# Shaping a minibinder against bacterial archease

The target, archease from bacteria: MKRNYEIINHTADLGLRVFGETREELFANAAAAMFAQITDLEQIRPHLHRSLEVEAPDREELLVRFLSELLYLFTSGALLPGKFKIKRMDDRYLEAEVWGEKFSASLPQLKTEIKAVTYHNLKIDHDETGWKAEVIFDV

The starting design, a 64-residue minibinder: MVTEDELIAVLDELQKYVDAFYGLEDGIWYIAIMRNGEKIYLYKTPSIDDAYNKIKELIEEYKQ

Co-folded model of the target and the binder:
């Protein structure tokens, strides 16, 4: 018998609260916050650039689709994202620029595996203190 | 023929002097330099060898 036990990682969700002075900054900060859980962003050199466009029916769906596209870039091996900029956006569309590293044998140490971005309790708020969102990830 | 890792190595050297990056879109390599959040230089080529040589030229230009 090869195993007498399994380590069951909690499927407890990871929640992040994100802030921005603008909607663009909120989305860029959300991307950076998500990848900061996966790896040490300060060690990712911004060599390789990718652009992406995302469409959605509202700003909450737009945030989930944006983060999910970025997560897919990482999980598919296209690049290890480290820096993010929203080029232009509204509540239904965005264009973003992403910088990071080409995958190599010397990848930075990974911290947390994120399996998916979820809609659970997702809400984007804007008031006199700025923009904020709470995002929950399946880990 | 130059490899992408060799391209990255010369880009690392250029990045000591300027905020630079590369990309590949639809078979076209590009090299860009940013200043104060603005793209001040863009070079596009279908040839990774040309991209590599352009970065080496830029290194000599900016290291002075």
């Amino acid at each position: 018998m090869k195993r007498n036990y399994e380590i069951i990682n909690h499927t407890a969700d990871l929640g992040l609260r994100v802030f921005g002075e603008t909607r663009e900054e909120l989305f860029a900060n959300a991307a950076a916050a998500m990848f900061a859980q996966i790896t040490d962003l300060e060690q990712i050199r911004p060599h390789l650039h990718r652009s992406l466009e995302v469409e959605a029916p509202d700003r909450e769906e737009l945030l989930v689709r944006f983060l999910s596209e970025l997560l897919y870039l990482f999980t598919s091996g296209a690049l290890l994202p480290g820096k993010f900029k929203i080029k232009r956006m509204d509540d239904r569309y965005l264009e973003a620029e992403v910088w990071g590293e080409k995958f190599s044998a010397s990848l930075p140490q990974l911290k947390t595996e994120i399996k998916a971005v979820t809609y659970h309790n997702l809400k984007i708020d804007h008031d006199e203190t700025g923009w904020k969102a709470e995002v929950i990830f399946d880990v | 023929m130059v490899t992408e890792d060799e391209l990255i190595a010369v880009l690392d050297e250029l990045q000591k002097y300027v905020d630079a990056f590369y990309g590949l879109e639809d078979g076209i390599w590009y090299i860009a330099i940013m200043r104060n959040g603005e793209k001040i230089y863009l070079y596009k080529t279908p040839s990774i060898d040309d991209a590599y040589n352009k970065i080496k030229e830029l290194i000599e230009e900016y290291k002075q």

The site centres on a target strand carrying H47, L48 and H49. Binder Y22 pairs with this strand through backbone hydrogen bonds, while binder F21 rests against target H49 and W99. The binder's first helix lies over target H47 and reaches the target's loop residues R45 and K102.

Every structure and binding effect here is computed, not measured. Each trial makes replacements in the binder and is compared with the reference, the best design so far.

## Trial 1

Q: What follows from D to E at position 5 and Y to F at position 30? D5 forms a salt bridge with target K102, and Y30 touches and hydrogen-bonds to target H49.

A: The pair comes out behind in the prediction and is dropped. No reliable pose emerges, but phenylalanine lacks the hydroxyl for that hydrogen bond, which may contribute.

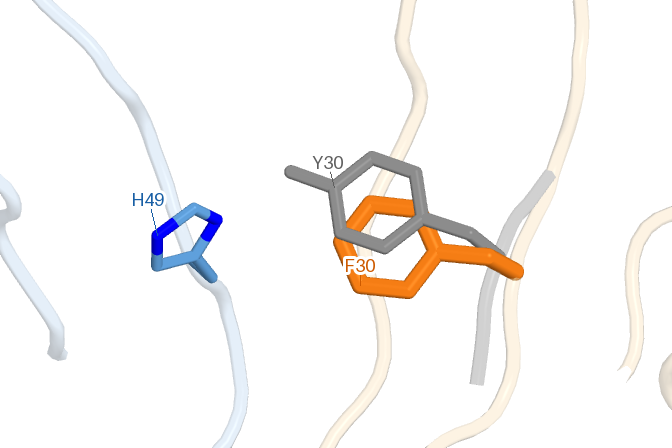
Y to F at position 30 beside target H49, with the old side chain gray, the new one orange and the target blue. In every panel, a dashed line is a polar contact in that particular model; some don't hold up in repeat predictions, and the text doesn't count them.

## Trial 2

Q: How about Y to L at position 22 and E to L at position 25, both in the first strand? Y22 lies against target H47 and L48, while E25 only grazes target S51.

A: The predicted loss is large, so the reference stands. The variant cannot be placed with confidence. Leucine may support the strand pairing less well than tyrosine, though either replacement could be responsible.

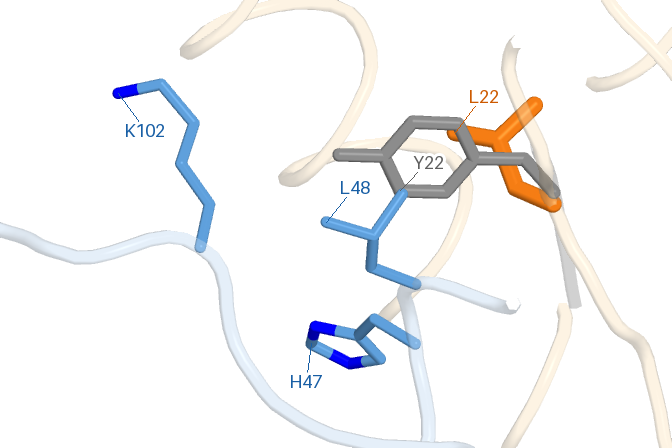
Y to L at position 22, overlaid on the reference pose near target H47, L48 and K102.

## Trial 3

Q: Do A to E at position 9, in the helix, and A to S at position 32, in the second strand, matter? Neither alanine touches the target consistently.

A: Predicted binding is essentially unchanged, and the alanines stay. The new side chains make no lasting contact either, which probably explains the tie.

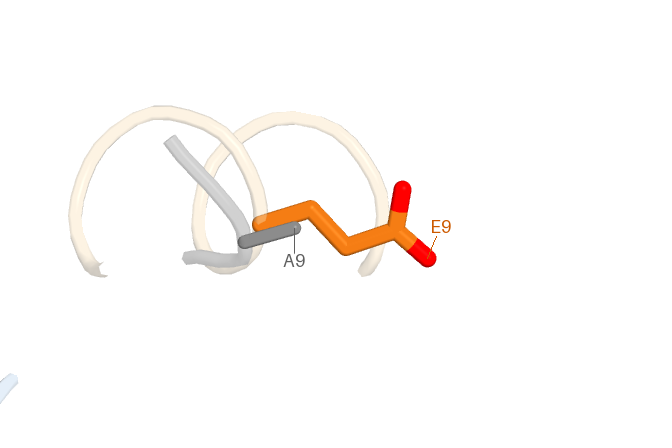
A to E at position 9, with no target residue near enough to draw.

## Trial 4

Q: M34, in the second strand, has no regular partner on the target. What does M to Y at position 34 do?

A: It is predicted to stabilize the complex and enters the reference. Y34 hydrogen-bonds to target H49 and E97 and leans on E97 and W99. A rigid ring with a polar tip appears to suit this partly aromatic, partly polar patch, outweighing a lost hydrogen bond between binder Q15 and target H47.

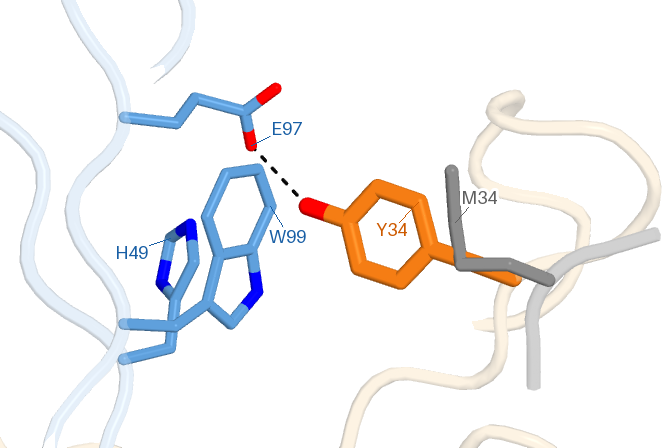
M to Y at position 34 among target H49, E97 and W99.

## Trial 5

Q: How does the helix take D to P at position 12 and Q to R at position 15? D12 salt-bridges target R45 and hydrogen-bonds to target H47; Q15 hydrogen-bonds to the backbone of target P46.

A: Together they are predicted to diminish binding sharply and are discarded. The pose is uncertain. Proline removes the charge and tends to break helices, a plausible cause, though arginine may share the blame.

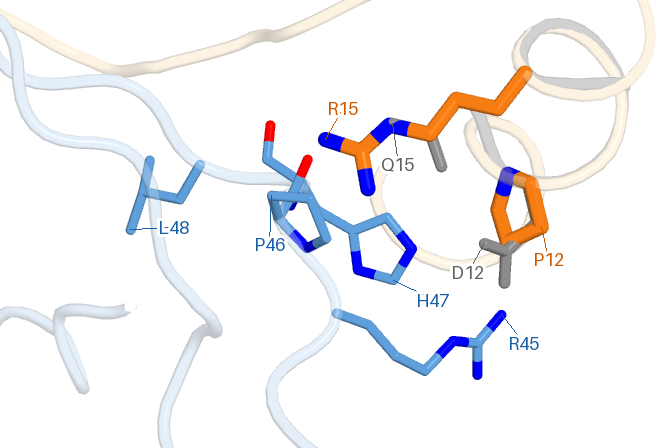
Q to R at position 15 and D to P at position 12, overlaid on the reference pose by target R45, P46, H47 and L48.

## Trial 6

Q: What of Y to W at position 22 with E to D at position 38? Y22 sits on target H47 and L48; E38, in the third strand, makes no persistent contact.

A: This variant falls far behind in the prediction, with no dependable pose, and is set aside. Tryptophan is aromatic too, but may be too bulky for tyrosine's place.

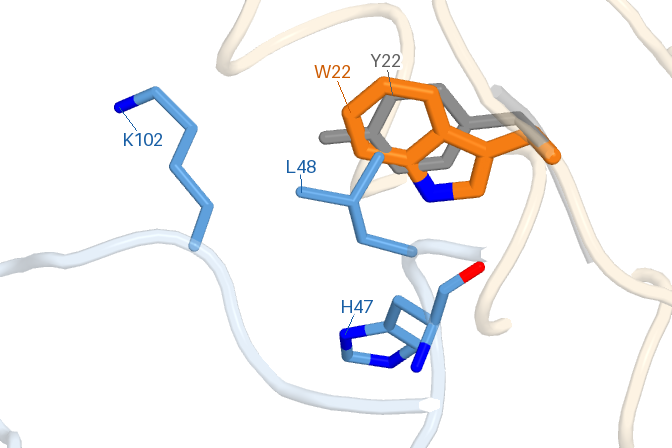
Y to W at position 22, overlaid on the reference pose near target H47, L48 and K102.

## Trial 7

Q: And Y to M at position 22 alone, exchanging the ring on target H47 and L48 for a flexible chain?

A: It is predicted to destabilize the complex greatly, so Y22 stays. No trustworthy pose is found, but this time the loss belongs to one position. Leucine, tryptophan and methionine can all form backbone hydrogen bonds, which suggests that tyrosine's particular side chain helps hold the strands together.

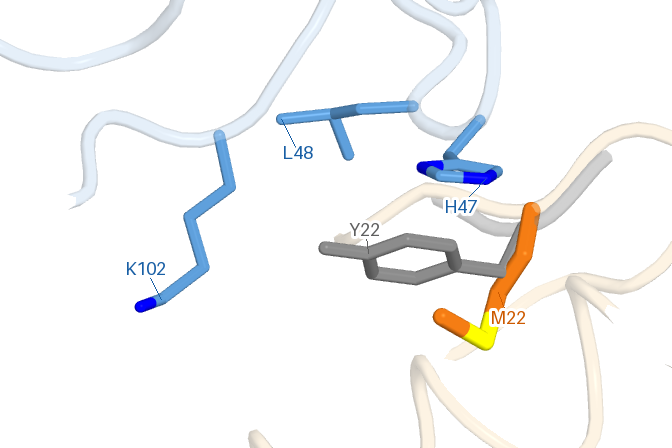
Y to M at position 22, overlaid on the reference pose near target H47, L48 and K102.

## Trial 8

Q: What happens with E to D at position 4 and D to E at position 12? E4 touches target K102, and D12 engages target R45 and H47.

A: The result is a predicted loss, and neither is kept. D4 gains a salt bridge to target K102. E12 holds target H47 but misses R45, and binder I8 slips off target K102. Even with charge preserved, changes in length seem able to disturb the helix's fit.

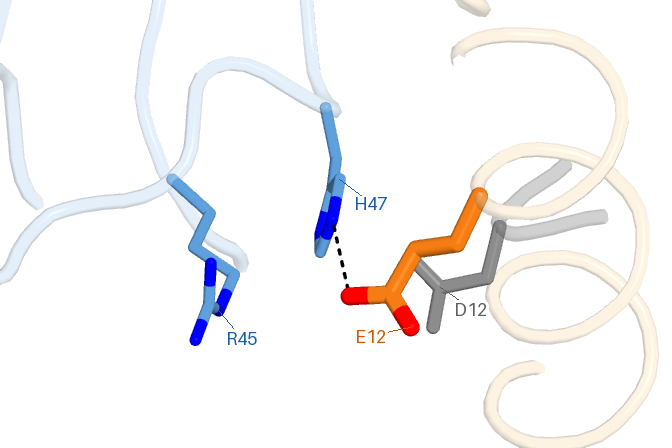
D to E at position 12 beside target R45 and H47.

## Trial 9

Q: How do F to Y at position 21 and G to W at position 37 fare? F21 contacts target P46, H47 and W99; G37, in a loop, hydrogen-bonds through its backbone to target K85.

A: They bring a large predicted gain and form the new reference. Y21 retains the ring contacts and adds a hydrogen bond to target K83. W37 gives up the backbone bond but covers target K83, K85 and W99. Lysine's long hydrocarbon stem offers a good surface for a broad ring, so both replacements may help.

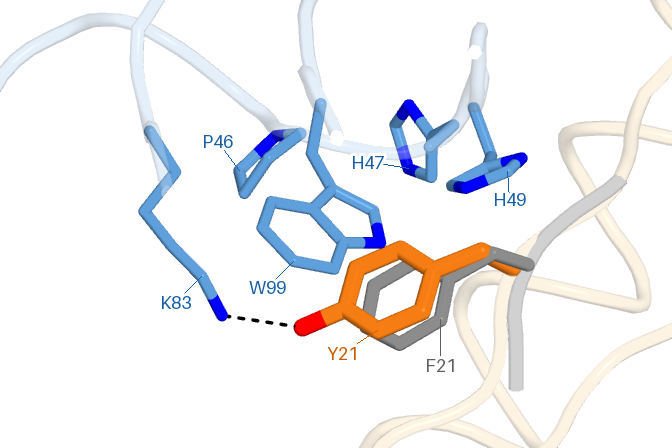
F to Y at position 21 among target P46, H47, H49, K83 and W99.

## Trial 10

Q: What comes of Q to E at position 15 and Y to F at position 21? Q15 hydrogen-bonds to the target's P46 backbone, and Y21 to its K83.

A: Predicted binding diminishes steeply, leaving the reference as it is. Both bonds vanish, as does the one from binder D12 to target H47. F21 preserves the ring packing, so the missing polar contacts are the likely cause.

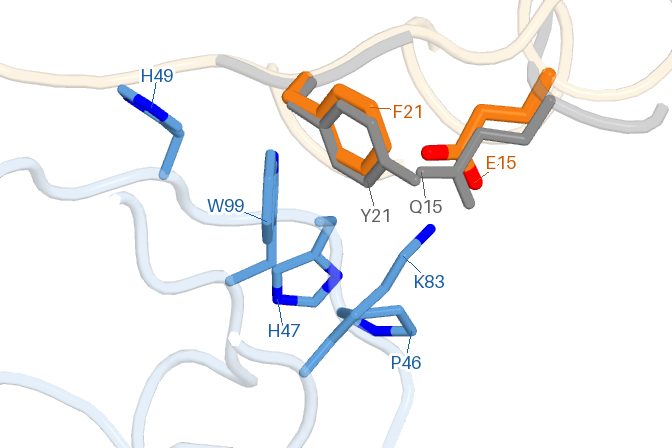
Y to F at position 21 and Q to E at position 15, with target P46, H47, H49, K83 and W99.

## Trial 11

Q: What about I to E at position 8 and Y to R at position 34? I8 rests on target H47 and K102, while Y34 engages target H49, E97 and W99.

A: The prediction puts this pair far behind, and it is dropped. E8 salt-bridges target R45 but approaches target E101; R34 still touches target W99 but sits near target K83. Binder Y21 also shifts from target P46, H47 and K83 toward H49. Like-charge repulsion and lost packing probably outweigh the new contacts.

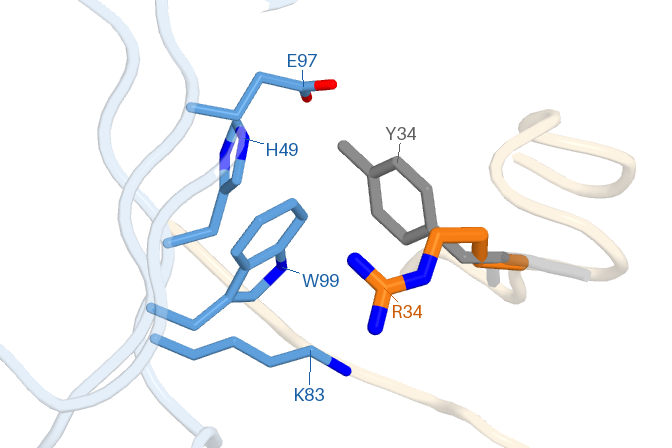
Y to R at position 34 among target H49, K83, E97 and W99.

## Trial 12

Q: How does D to E at position 12 do alongside A to L at position 32? D12 bonds to target R45 and H47, whereas A32 has no stable contact.

A: The combination is predicted to boost binding and is carried forward. L32 reaches target H49, and E12 keeps both of aspartate's partners. Binder K39 gains a salt bridge to target E97, though near the like charge of target K87. Since E12 also appears in the losing trial 8, leucine's added packing is a tempting explanation, but it is not tested alone.

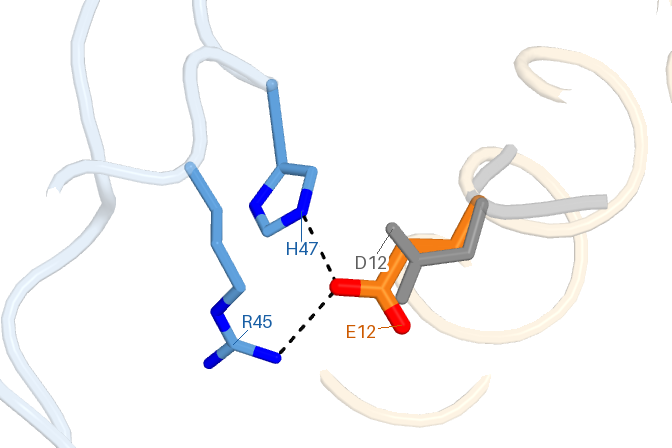
D to E at position 12 with target R45 and H47.

## Trial 13

Q: What is the effect of Q to E at position 15 with Y to F at position 34? Q15 hydrogen-bonds to the target's P46 backbone, and Y34 to its H49 and E97.

A: A heavy predicted loss rules the pair out. F34 touches target H49 and W99 without hydrogen bonding, and E15 bonds to target H47 instead of P46. The missing hydroxyl may matter, but so may E15, which cannot donate to a backbone carbonyl when charged and also features in trial 10.

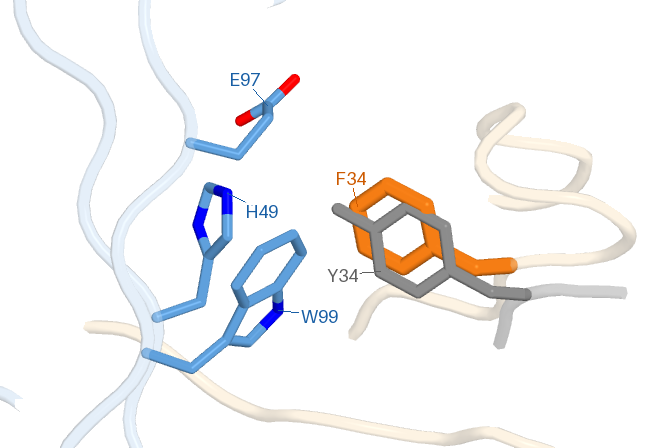
Y to F at position 34 beside target H49, E97 and W99.

## Trial 14

Q: Y21 nestles against target P46, H47 and W99 and hydrogen-bonds to target K83. What does Y to R at position 21 do?

A: It is predicted to destabilize the complex severely, so Y21 remains. With no clear pose, the reason is a guess: arginine sacrifices the ring and would bring positive charge toward target K83.

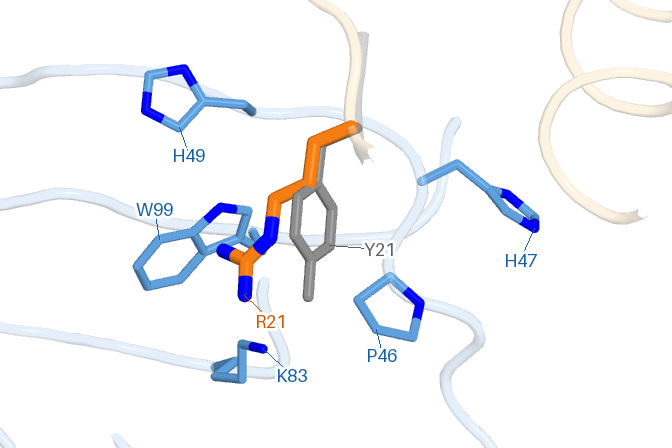
Y to R at position 21, overlaid on the reference pose among target P46, H47, H49, K83 and W99.

## Trial 15

Q: Where do L to V at position 11 and L to E at position 42 lead? L11, in the helix, presses on target H47; L42, in the third strand, makes no sustained contact.

A: The variant comes out ahead in the prediction and becomes the reference. V11 only brushes target H47, and E42 finds no steady partner. Binder D19 gains a salt bridge to target K83, while binder K39 loses its bridge to target E97 and binder E12 its packing on target H47. These mixed changes do not clearly explain the gain.

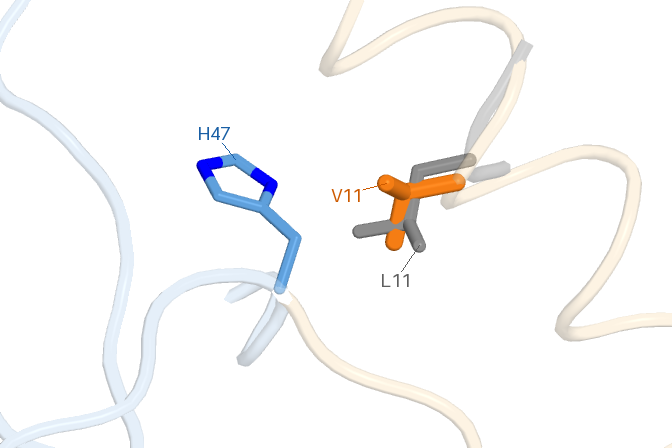
L to V at position 11 beside target H47.

## Trial 16

Q: What results from D to Q at position 19 and L to W at position 32? D19, in a loop, salt-bridges target K83, and L32 touches target H49.

A: Binding is predicted to diminish greatly, and neither is adopted. The variant has no convincing pose. Glutamine cannot form the salt bridge and tryptophan may crowd target H49, but their effects cannot be separated.

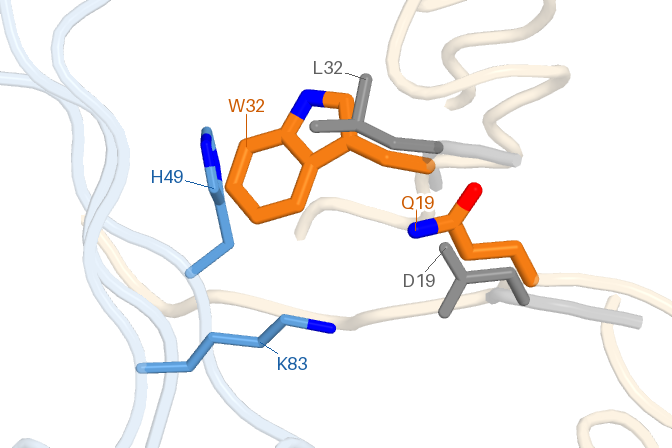
L to W at position 32 and D to Q at position 19, with target H49 and K83.

## The final design

The best design is the reference from trial 15: MVTEDELIAVVEELQKYVDAYYGLEDGIWYILIYRNWEKIYEYKTPSIDDAYNKIKELIEEYKQ

It carries V11, E12, Y21, L32, Y34, W37 and E42, and comes out far ahead of the start in the prediction, with a confidently modelled interface.

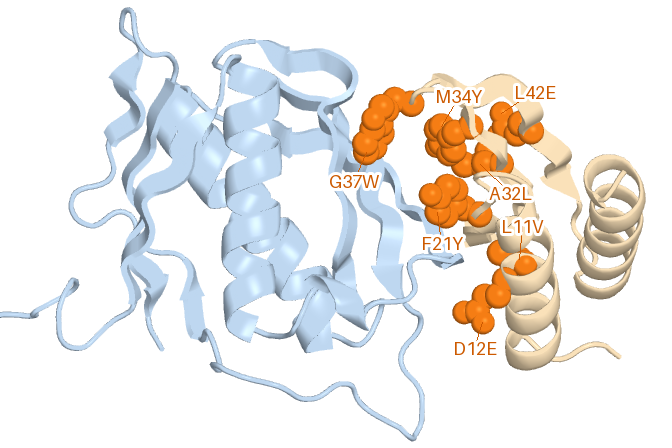
The whole final complex, with the target pale blue, the binder pale orange and side chains that differ from the start as orange spheres.

## What this target wants

The predictions favor a binder strand paired with the backbone of target H47 and H49, with tyrosine at position 22. Around it, they favor rings that both pack and hydrogen-bond: binder Y21 reaching target K83, Y30 on target H49, and Y34 between target H49 and E97. Tryptophan at position 37, over target K83, K85 and W99, and leucine at position 32, on target H49, each arrive as part of a favorable pair.

In the preferred helix, binder E4 and I8 touch target K102, I8 also covers target H47, an acid at position 12 reaches target R45, and Q15 bonds to the target's P46 backbone. Nearby, binder D19 answers the charge of target K83.

The predictions disfavor methionine at position 22 and arginine at position 21. Paired replacements also suggest avoiding leucine or tryptophan at position 22, removal of the tyrosine hydroxyls, proline in the helix, glutamate at position 15, a very bulky residue at position 32, and trading packed side chains for charges that face their own kind.